Engineer: What surface of the target does this binder cover?

Analyst: It covers several strands, a short helix and some acidic loops on the MATH domain of mouse TD and POZ domain-containing protein 4. All structures and outcomes here are computed predictions, not assay measurements.

Engineer: The target sequence is: KLCYRWTISNFSFFVEETEEYITSLVFSLEDNDKMTWCLRVYPTGVDEKNKDYVSLYLILLSCEKGSVWAKFEVCILNAKGEKCNTERIPSFSRIQPHQPFGFEKFITRDSFLSPAQVLTPDDKFTLLCKV

The starting antibody Fv is: VH: QVQLVQSGAEVKKPGASVKVSCKASGYTFTSYNDHWVRQAPGQGLEWMGRIRNDSGSTKYAPRLQDRVTMTRDTSTSTVYMELSSLRSEDTAVYYCARHDYWYRDYWGQGTTVTVSS VL: DVVMTQSPLSLPVTLGQPASISCKSSQSLEEYGIGLNINWFQQRPGQSPRRLIYWIFNRDSGVPDRFSGSGSGTDFTLKISRVEAEDVGVYYCMQEFFGRFTFGQGTRLEIK

Predicted structure:
Amino acid sequence: KLCYRWTISNFSFFVEETEEYITSLVFSLEDNDKMTWCLRVYPTGVDEKNKDYVSLYLILLSCEKGSVWAKFEVCILNAKGEKCNTERIPSFSRIQPHQPFGFEKFITRDSFLSPAQVLTPDDKFTLLCKV
Amino acid sequence: QVQLVQSGAEVKKPGASVKVSCKASGYTFTSYNDHWVRQAPGQGLEWMGRIRNDSGSTKYAPRLQDRVTMTRDTSTSTVYMELSSLRSEDTAVYYCARHDYWYRDYWGQGTTVTVSS
Amino acid sequence: DVVMTQSPLSLPVTLGQPASISCKSSQSLEEYGIGLNINWFQQRPGQSPRRLIYWIFNRDSGVPDRFSGSGSGTDFTLKISRVEAEDVGVYYCMQEFFGRFTFGQGTRLEIK
């Protein structure tokens, strides 16, 4: 099992280009440098038809065998550190490099920007994923 | 196999405009950015800008933003780059490139534009 | 604006020997939790550029395993473990950031 916590600081500064994405640092299990991952978030959706959503993907960057079987779970941590908007792919799926894997419609922008939940406290956006 | 095929070589006078086309063949239903990169004789690669195929949204290099326009025709899978007010230093090979982490990137064969009086 | 600085700009290498090309970004985004997308391209004489490495480490399809990428922070390296005659050309690093490409100046690799 691999857990990764991704915090994007100064989030509003990097999102002013609403049609672009933000990518995490590369991460891996401590003893498996030959299998590497990153996360990618599209704050205004991966394409025009998803513009009302935040899109979120797990990207397999490298692996020895051409593909990996994995489950995927991801959530947003709010200002209190509580898990919000958990999404998961609960069955083992074959993941290949260069293959989209994740959620075109991770959260609506209305929910993401809602004042009822503070999802970017101090202009930081925090995701927690398990692979 | 996916290929990007560009329009043919152009010879232009200073002050004119040039419009280069880039058509994708053998491809496919993903979103991607189409980029234009130029290379003056004996020099390195210079990014000019990009256009998103799904929205038509553009970003241009600041040095060129006043003179470059990129458009696309989704029905023909073709993108266009137009450069106006040409100068002798615009003499270069102009490449289109389709960049996508989901798939291998592709480069066109290049279009030579020569600006001379 | 980001600047990518390559060294050396000219790299004469004996066949069969290793080669190393350095690329330095003027900006790191690690303090904000954002990874740099560093790519390496090869341009053989008379040809269009070809991507060799994406995301710092990852060889593109069909790229020989003698090519490898490494780096972190602002310092990145392309290595060729044993140079072959077909490796002659110019090598560019490139940072992609918010859909913009920023290329290094290029490193000309020649067989001496």

Binder residues carry HC or LC for heavy or light chain, numbered sequentially along each; unprefixed residues are the target's. Each candidate is built on and compared with the reference, the best design so far. How does HC S55Y in CDR-H2 fare?

Analyst: It scores far below the reference. Serine hydrogen-bonds to target E19, whereas tyrosine rests against E19 and D47, and HC W102 loses Y57 and I59. The ring may be too bulky beside these acidic loops.

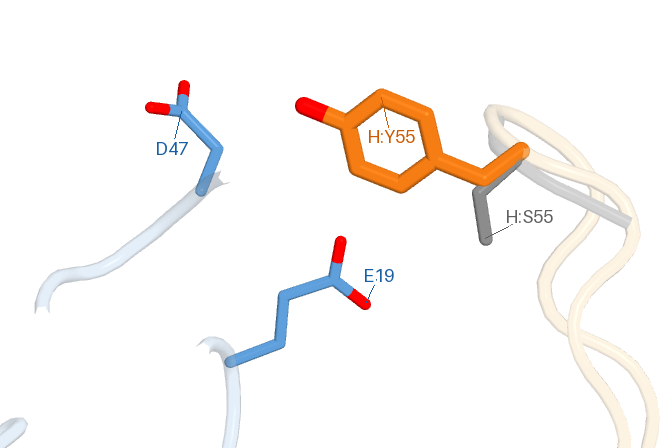
HC S55Y near target E19 and D47, with the old binder overlaid on the new pose, the old side chain gray, the new orange and target residues blue. Throughout, dashed lines are the polar contacts of just the one model drawn; the description keeps to bonds found in a majority of the models.

Engineer: What about LC E96M in CDR-L3?

Analyst: It is a far poorer predicted binder. A hydrogen bond to target Y21 becomes simple packing, while HC W102 loses Y57 and I59, and LC F57 loses V26. Methionine may unsettle the fit beyond its own site.

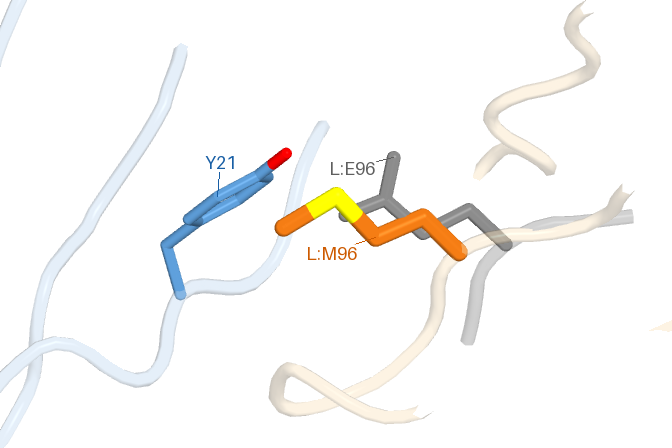
LC E96M beside target Y21.

Engineer: And HC S57K/H99Q/Y101F with LC I56G?

Analyst: This candidate scores above the reference and replaces it. In CDR-H3, HC Y101 lies against target Y21; without the hydroxyl, the ring sits among Y42, V46, Y57 and P100, a plausible home for a nonpolar group. HC K57 gives up serine's hydrogen bond to E19, and the other two positions make no stable contact before or after. Elsewhere, HC N33 and HC R52 engage E20. No single substitution can take the credit.

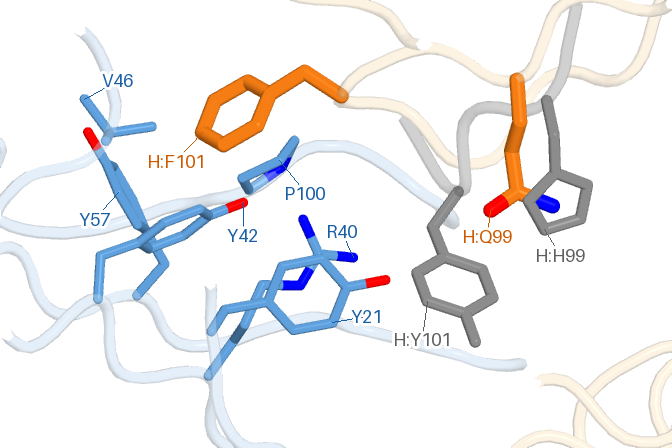
HC H99Q/Y101F with target Y21, R40, Y42, V46, Y57 and P100, the old binder overlaid on the new pose.

Engineer: What happens with HC W102N and LC I34T/F57V?

Analyst: It is expected to be a far weaker binder. In the reference, HC W102 covers target H98, Q99 and P100, LC I34 meets I8, F14 and I22, and LC F57 meets V26 and T36. All three substitutions remove hydrophobic surface, a possible cause, but the new pose is too uncertain to interpret.

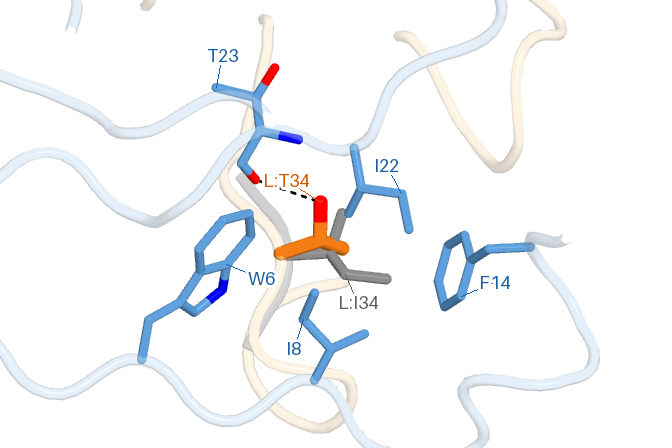
LC I34T with target W6, I8, F14, I22 and T23.

Engineer: How about HC N33S in CDR-H1?

Analyst: It scores about level, so the reference stays. Serine, also small and polar, keeps the hydrogen bond to target E20. The bond from LC E96 to Y21 disappears, which suggests that it is dispensable here.

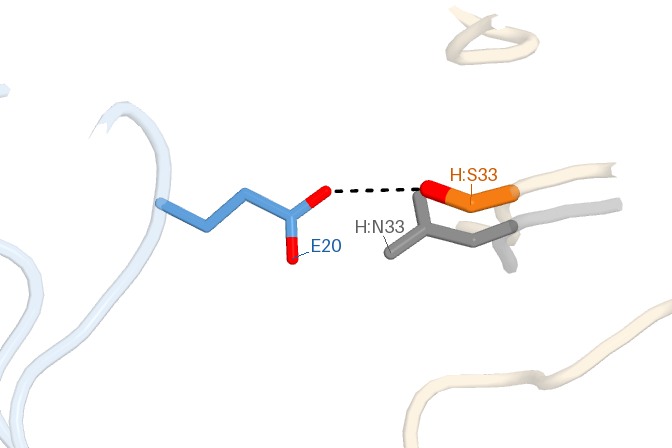
HC N33S beside target E20.

Engineer: What does LC Y32F do in CDR-L1?

Analyst: Predicted binding is essentially unchanged, and it is not adopted. Both rings lie against target S9, N10 and F14. The hydrogen bond to S9 joins the two backbones, so it needs no hydroxyl.

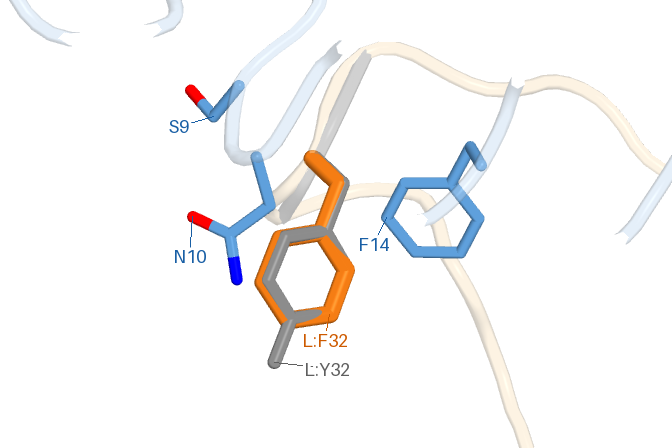
LC Y32F with target S9, N10 and F14.

Engineer: And LC N58L in CDR-L2?

Analyst: It is a slightly better predicted binder and becomes the reference. Leucine gives up asparagine's hydrogen bond to target S62 but stays against L61, where a nonpolar neighbor may fit a little better.

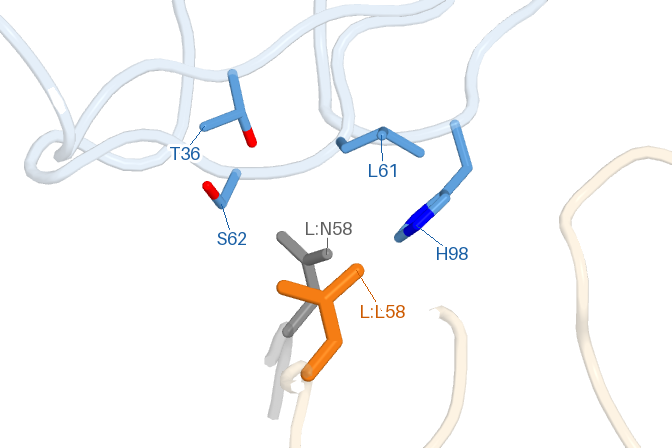
LC N58L with target T36, L61, S62 and H98.

Engineer: Where does HC W102F with LC Y32F/G35S/F101N land?

Analyst: It scores far below the reference. HC F102 only grazes target Q96, P97 and H98, where tryptophan covers H98 through P100, and LC F32 loses F14. LC S35 keeps glycine's backbone bond to T23 and adds contacts with S24 and L25. LC position 101 has no stable target contact in either form.

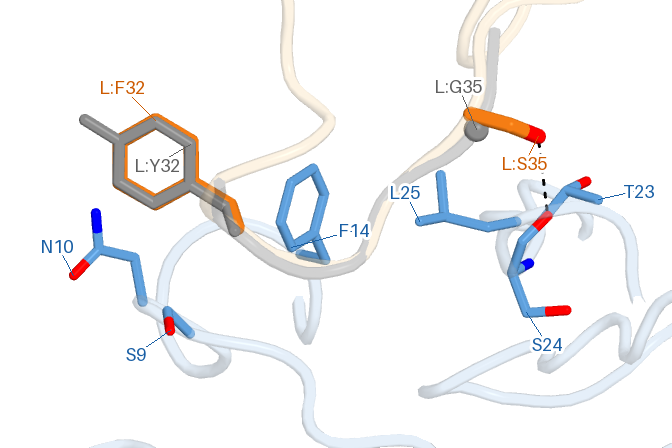
LC Y32F/G35S with target S9, N10, F14, T23, S24 and L25.

Engineer: What about LC G33R in CDR-L1?

Analyst: It is expected to be a weaker binder. Arginine keeps the backbone bond to target W6, bonds to the R5 backbone and touches T7. However, CDR-H2 loses contacts with E19, D47 and E48, so accommodating the long side chain may shift the whole binder.

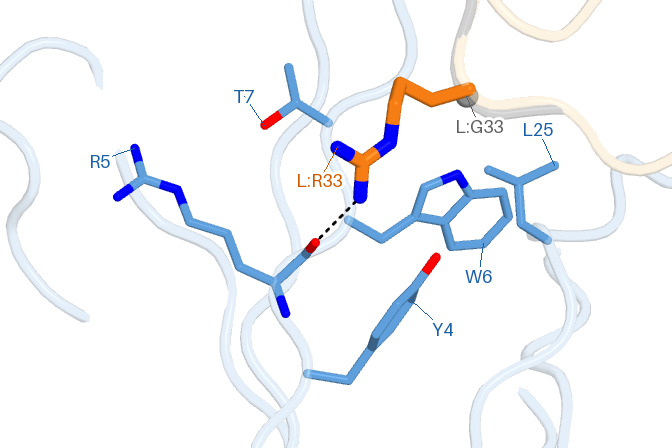
LC G33R with target Y4, R5, W6, T7 and L25.

Engineer: How does HC W102F with LC Y32F/G35S/L58V do?

Analyst: It is probably a poorer predicted binder. HC F102 keeps target Q99 and P100 but loses H98, LC F32 loses F14, and LC V58 meets H98 instead of L61. LC S35 again adds S24 and L25, apparently without making up the difference.

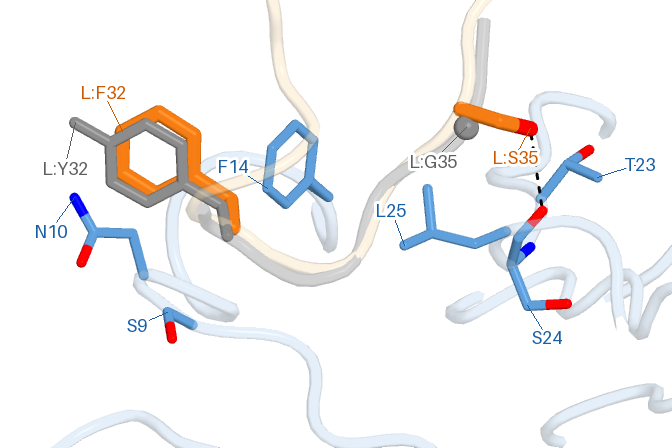
LC Y32F/G35S beside target S9, N10, F14, T23, S24 and L25.

Engineer: And HC W102F with just LC Y32F/G35S?

Analyst: That scores about the same as the reference, which stays. Both phenylalanines retain their predecessors' contacts, and LC S35 adds S24 and L25. In this background, then, the earlier large drop traces to LC F101N, perhaps because that ring supports the antibody's own structure, and the probable drop to LC L58V.

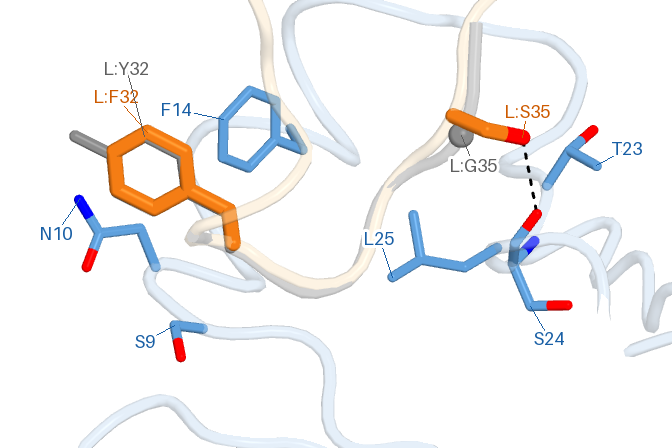
Target S9, N10, F14, T23, S24 and L25 around LC Y32F/G35S.

Engineer: What comes of HC W102N/Y103V with LC Y54Q/W55V?

Analyst: A far poorer predicted binder. HC N102 retains only target P100, and HC V103 loses tyrosine's contacts with R40 and H98. In the framework, LC Q54 loses both packing and a hydrogen bond to H98, while LC V55 keeps L61 but drops T23 and V26. The smaller side chains seem unable to span what four aromatic residues cover.

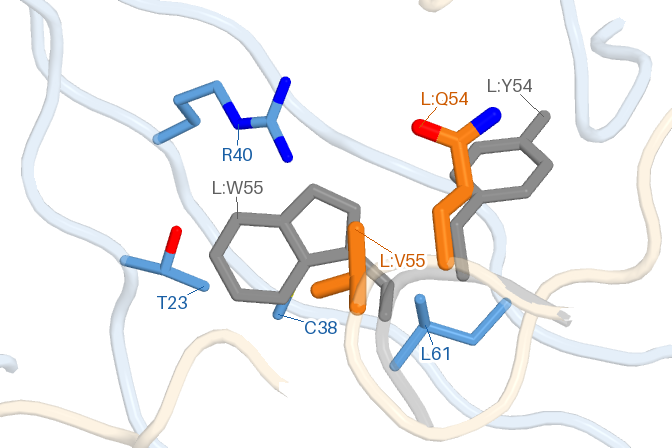
LC Y54Q/W55V with target T23, C38, R40 and L61, the old binder overlaid on the new pose.

Engineer: How about LC I34V in CDR-L1?

Analyst: It is a comparable predicted binder and is not carried forward. Valine, one carbon shorter, loses target I8 but keeps F14 and I22, which appears to be enough of this hydrophobic patch.

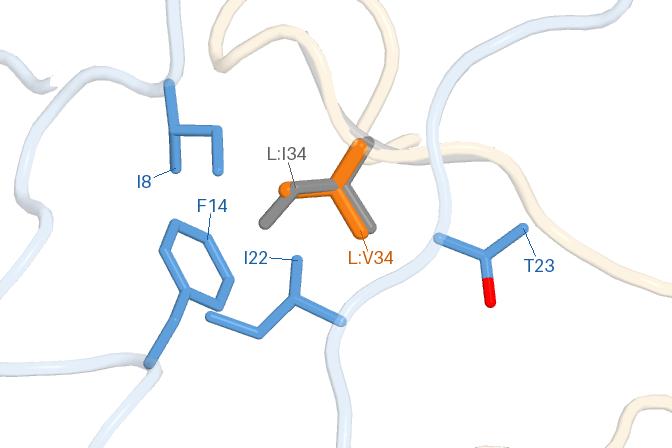
LC I34V with target I8, F14, I22 and T23.

Engineer: And HC S31R in CDR-H1?

Analyst: It scores below the reference. Serine only brushes target V46 and D47, whereas arginine lies against V46 and forms salt bridges with D47 and E104. Meanwhile HC N33 loses its bond to E20, and HC D54 loses D47. Exposed salt bridges may not repay that rearrangement.

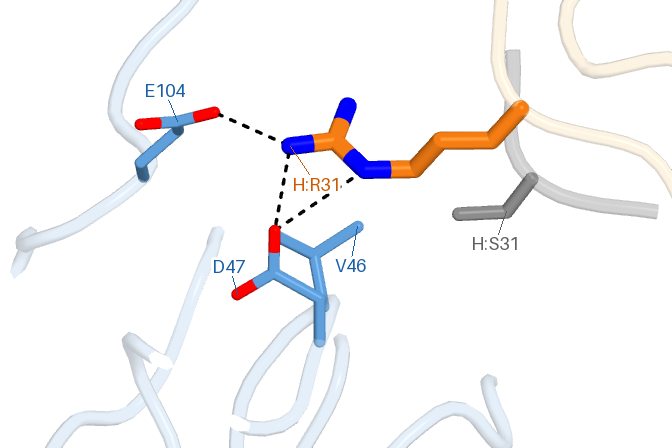
HC S31R with target V46, D47 and E104.

Engineer: What about LC E31K/G35S/L58V?

Analyst: It is expected to be a stronger binder and becomes the reference. LC S35 keeps the backbone bond to target T23, adds a hydrogen bond to the S24 backbone and rests against L25. LC position 31 only skims S9 either way, and LC V58 loosens the contact with L61. Lysine might suit the site's overall acidity. The other two substitutions also occur together without a gain, so the credit stays with the combination.

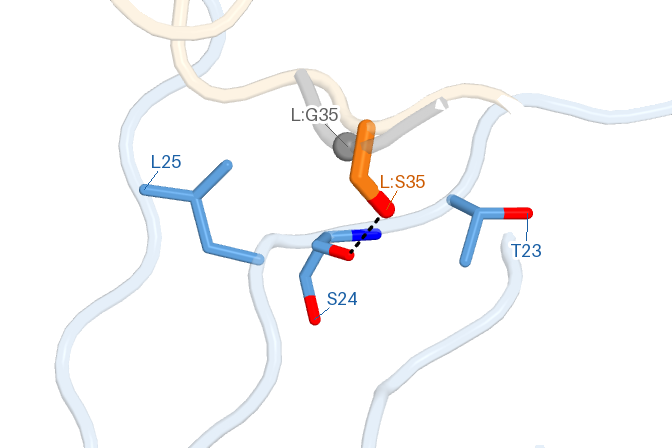
LC G35S with target T23, S24 and L25.

Engineer: How does HC W102T with LC Y32W/Y54S/F57I fare?

Analyst: It scores far below the reference. HC T102 loses target Q99 and P100, LC S54 loses H98, and LC I57 scarcely reaches L61. LC W32 keeps S9 and F14 but not N10. Removing rings around the target's H98 loop is a likely contributor, though it is not isolated.

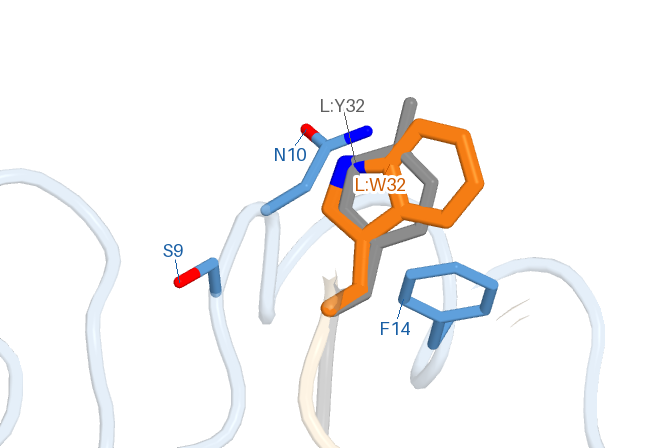
LC Y32W with target S9, N10 and F14.

Engineer: And HC S31V/N33R with LC W55T?

Analyst: This is a poorer predicted binder. HC V31 stays at the fringe of target V46 and D47, and HC R33 replaces a hydrogen bond to E20 with a salt bridge. LC T55 keeps L61 but loses T23, while CDR-H3 loses Y42 and a hydrogen bond to R40. Those losses may outweigh the new charge pair.

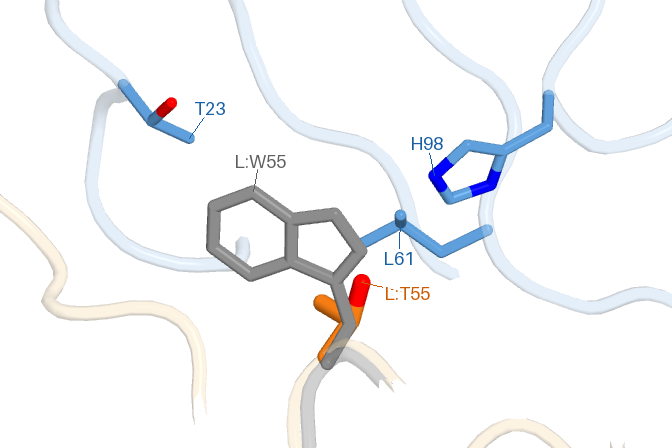
LC W55T with target T23, L61 and H98.

Engineer: What does the reversal HC F101Y do?

Analyst: It scores about even, so phenylalanine stays. Tyrosine keeps target R40, Y42 and V46, trading Y57 and P100 for Y21 and a hydrogen bond to E20. Either ring seems to suit, which cautions against crediting the earlier gain to HC Y101F alone.

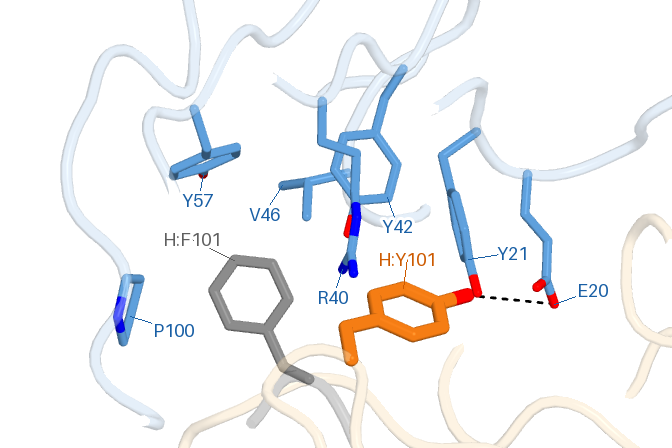
HC F101Y with target E20, Y21, R40, Y42, V46, Y57 and P100.

Engineer: What about HC W102F with LC L29F/V58L?

Analyst: It is expected to be a weaker binder. HC F102 keeps target Q99 and P100 and adds I59, P97 and H98. LC F29 meets F14 as leucine does, and LC L58 regains L61. LC Y54 loses its hydrogen bond to H98, but the contacts do not clearly explain the decline.

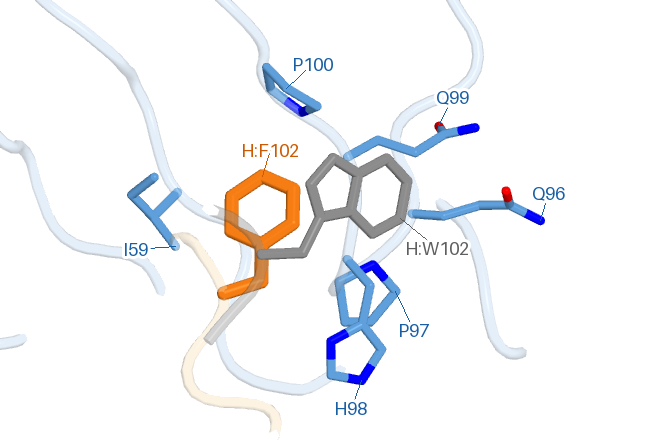
HC W102F with target I59, Q96, P97, H98, Q99 and P100.

Engineer: Which design is best overall?

Analyst: The one carrying HC S57K/H99Q/Y101F and LC E31K/G35S/I56G/N58V. It is a far better predicted binder than the start, with a confidently modelled interface.

Its sequence is: VH: QVQLVQSGAEVKKPGASVKVSCKASGYTFTSYNDHWVRQAPGQGLEWMGRIRNDSGKTKYAPRLQDRVTMTRDTSTSTVYMELSSLRSEDTAVYYCARQDFWYRDYWGQGTTVTVSS VL: DVVMTQSPLSLPVTLGQPASISCKSSQSLEKYGISLNINWFQQRPGQSPRRLIYWGFVRDSGVPDRFSGSGSGTDFTLKISRVEAEDVGVYYCMQEFFGRFTFGQGTRLEIK

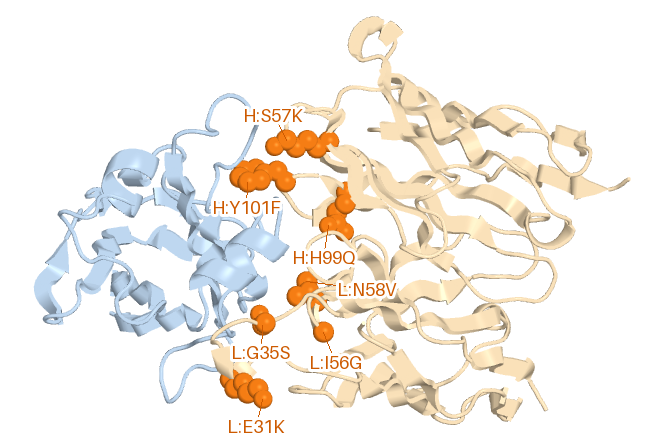
The whole final complex, with the target pale blue, the binder pale orange and side chains that differ from the start as orange spheres.

Engineer: What does this target want from a binder?

Analyst: The predictions favor an aromatic CDR-H3: phenylalanine or tyrosine at HC 101 against target Y42 and V46, tryptophan at HC 102 against Q99 and P100, and HC Y103 at R40. Phenylalanine at HC 102 is tolerated in only one combination. LC Y54, LC W55 and LC F57 extend the aromatic cover over H98, T23 and L61.

In CDR-L1 they favor backbone bonds to target W6, S9 and T23, with tyrosine or phenylalanine at LC 32, glycine at LC 33, isoleucine or valine at LC 34, and a small residue such as serine at LC 35. A small polar side chain at HC 33 suffices for E20.

They disfavor HC S55Y, LC E96M and LC F101N, as well as arginine at HC 31 or LC 33, despite its added contacts. Every candidate that swaps an interface ring for a nonaromatic side chain also scores lower, though those substitutions always come in groups.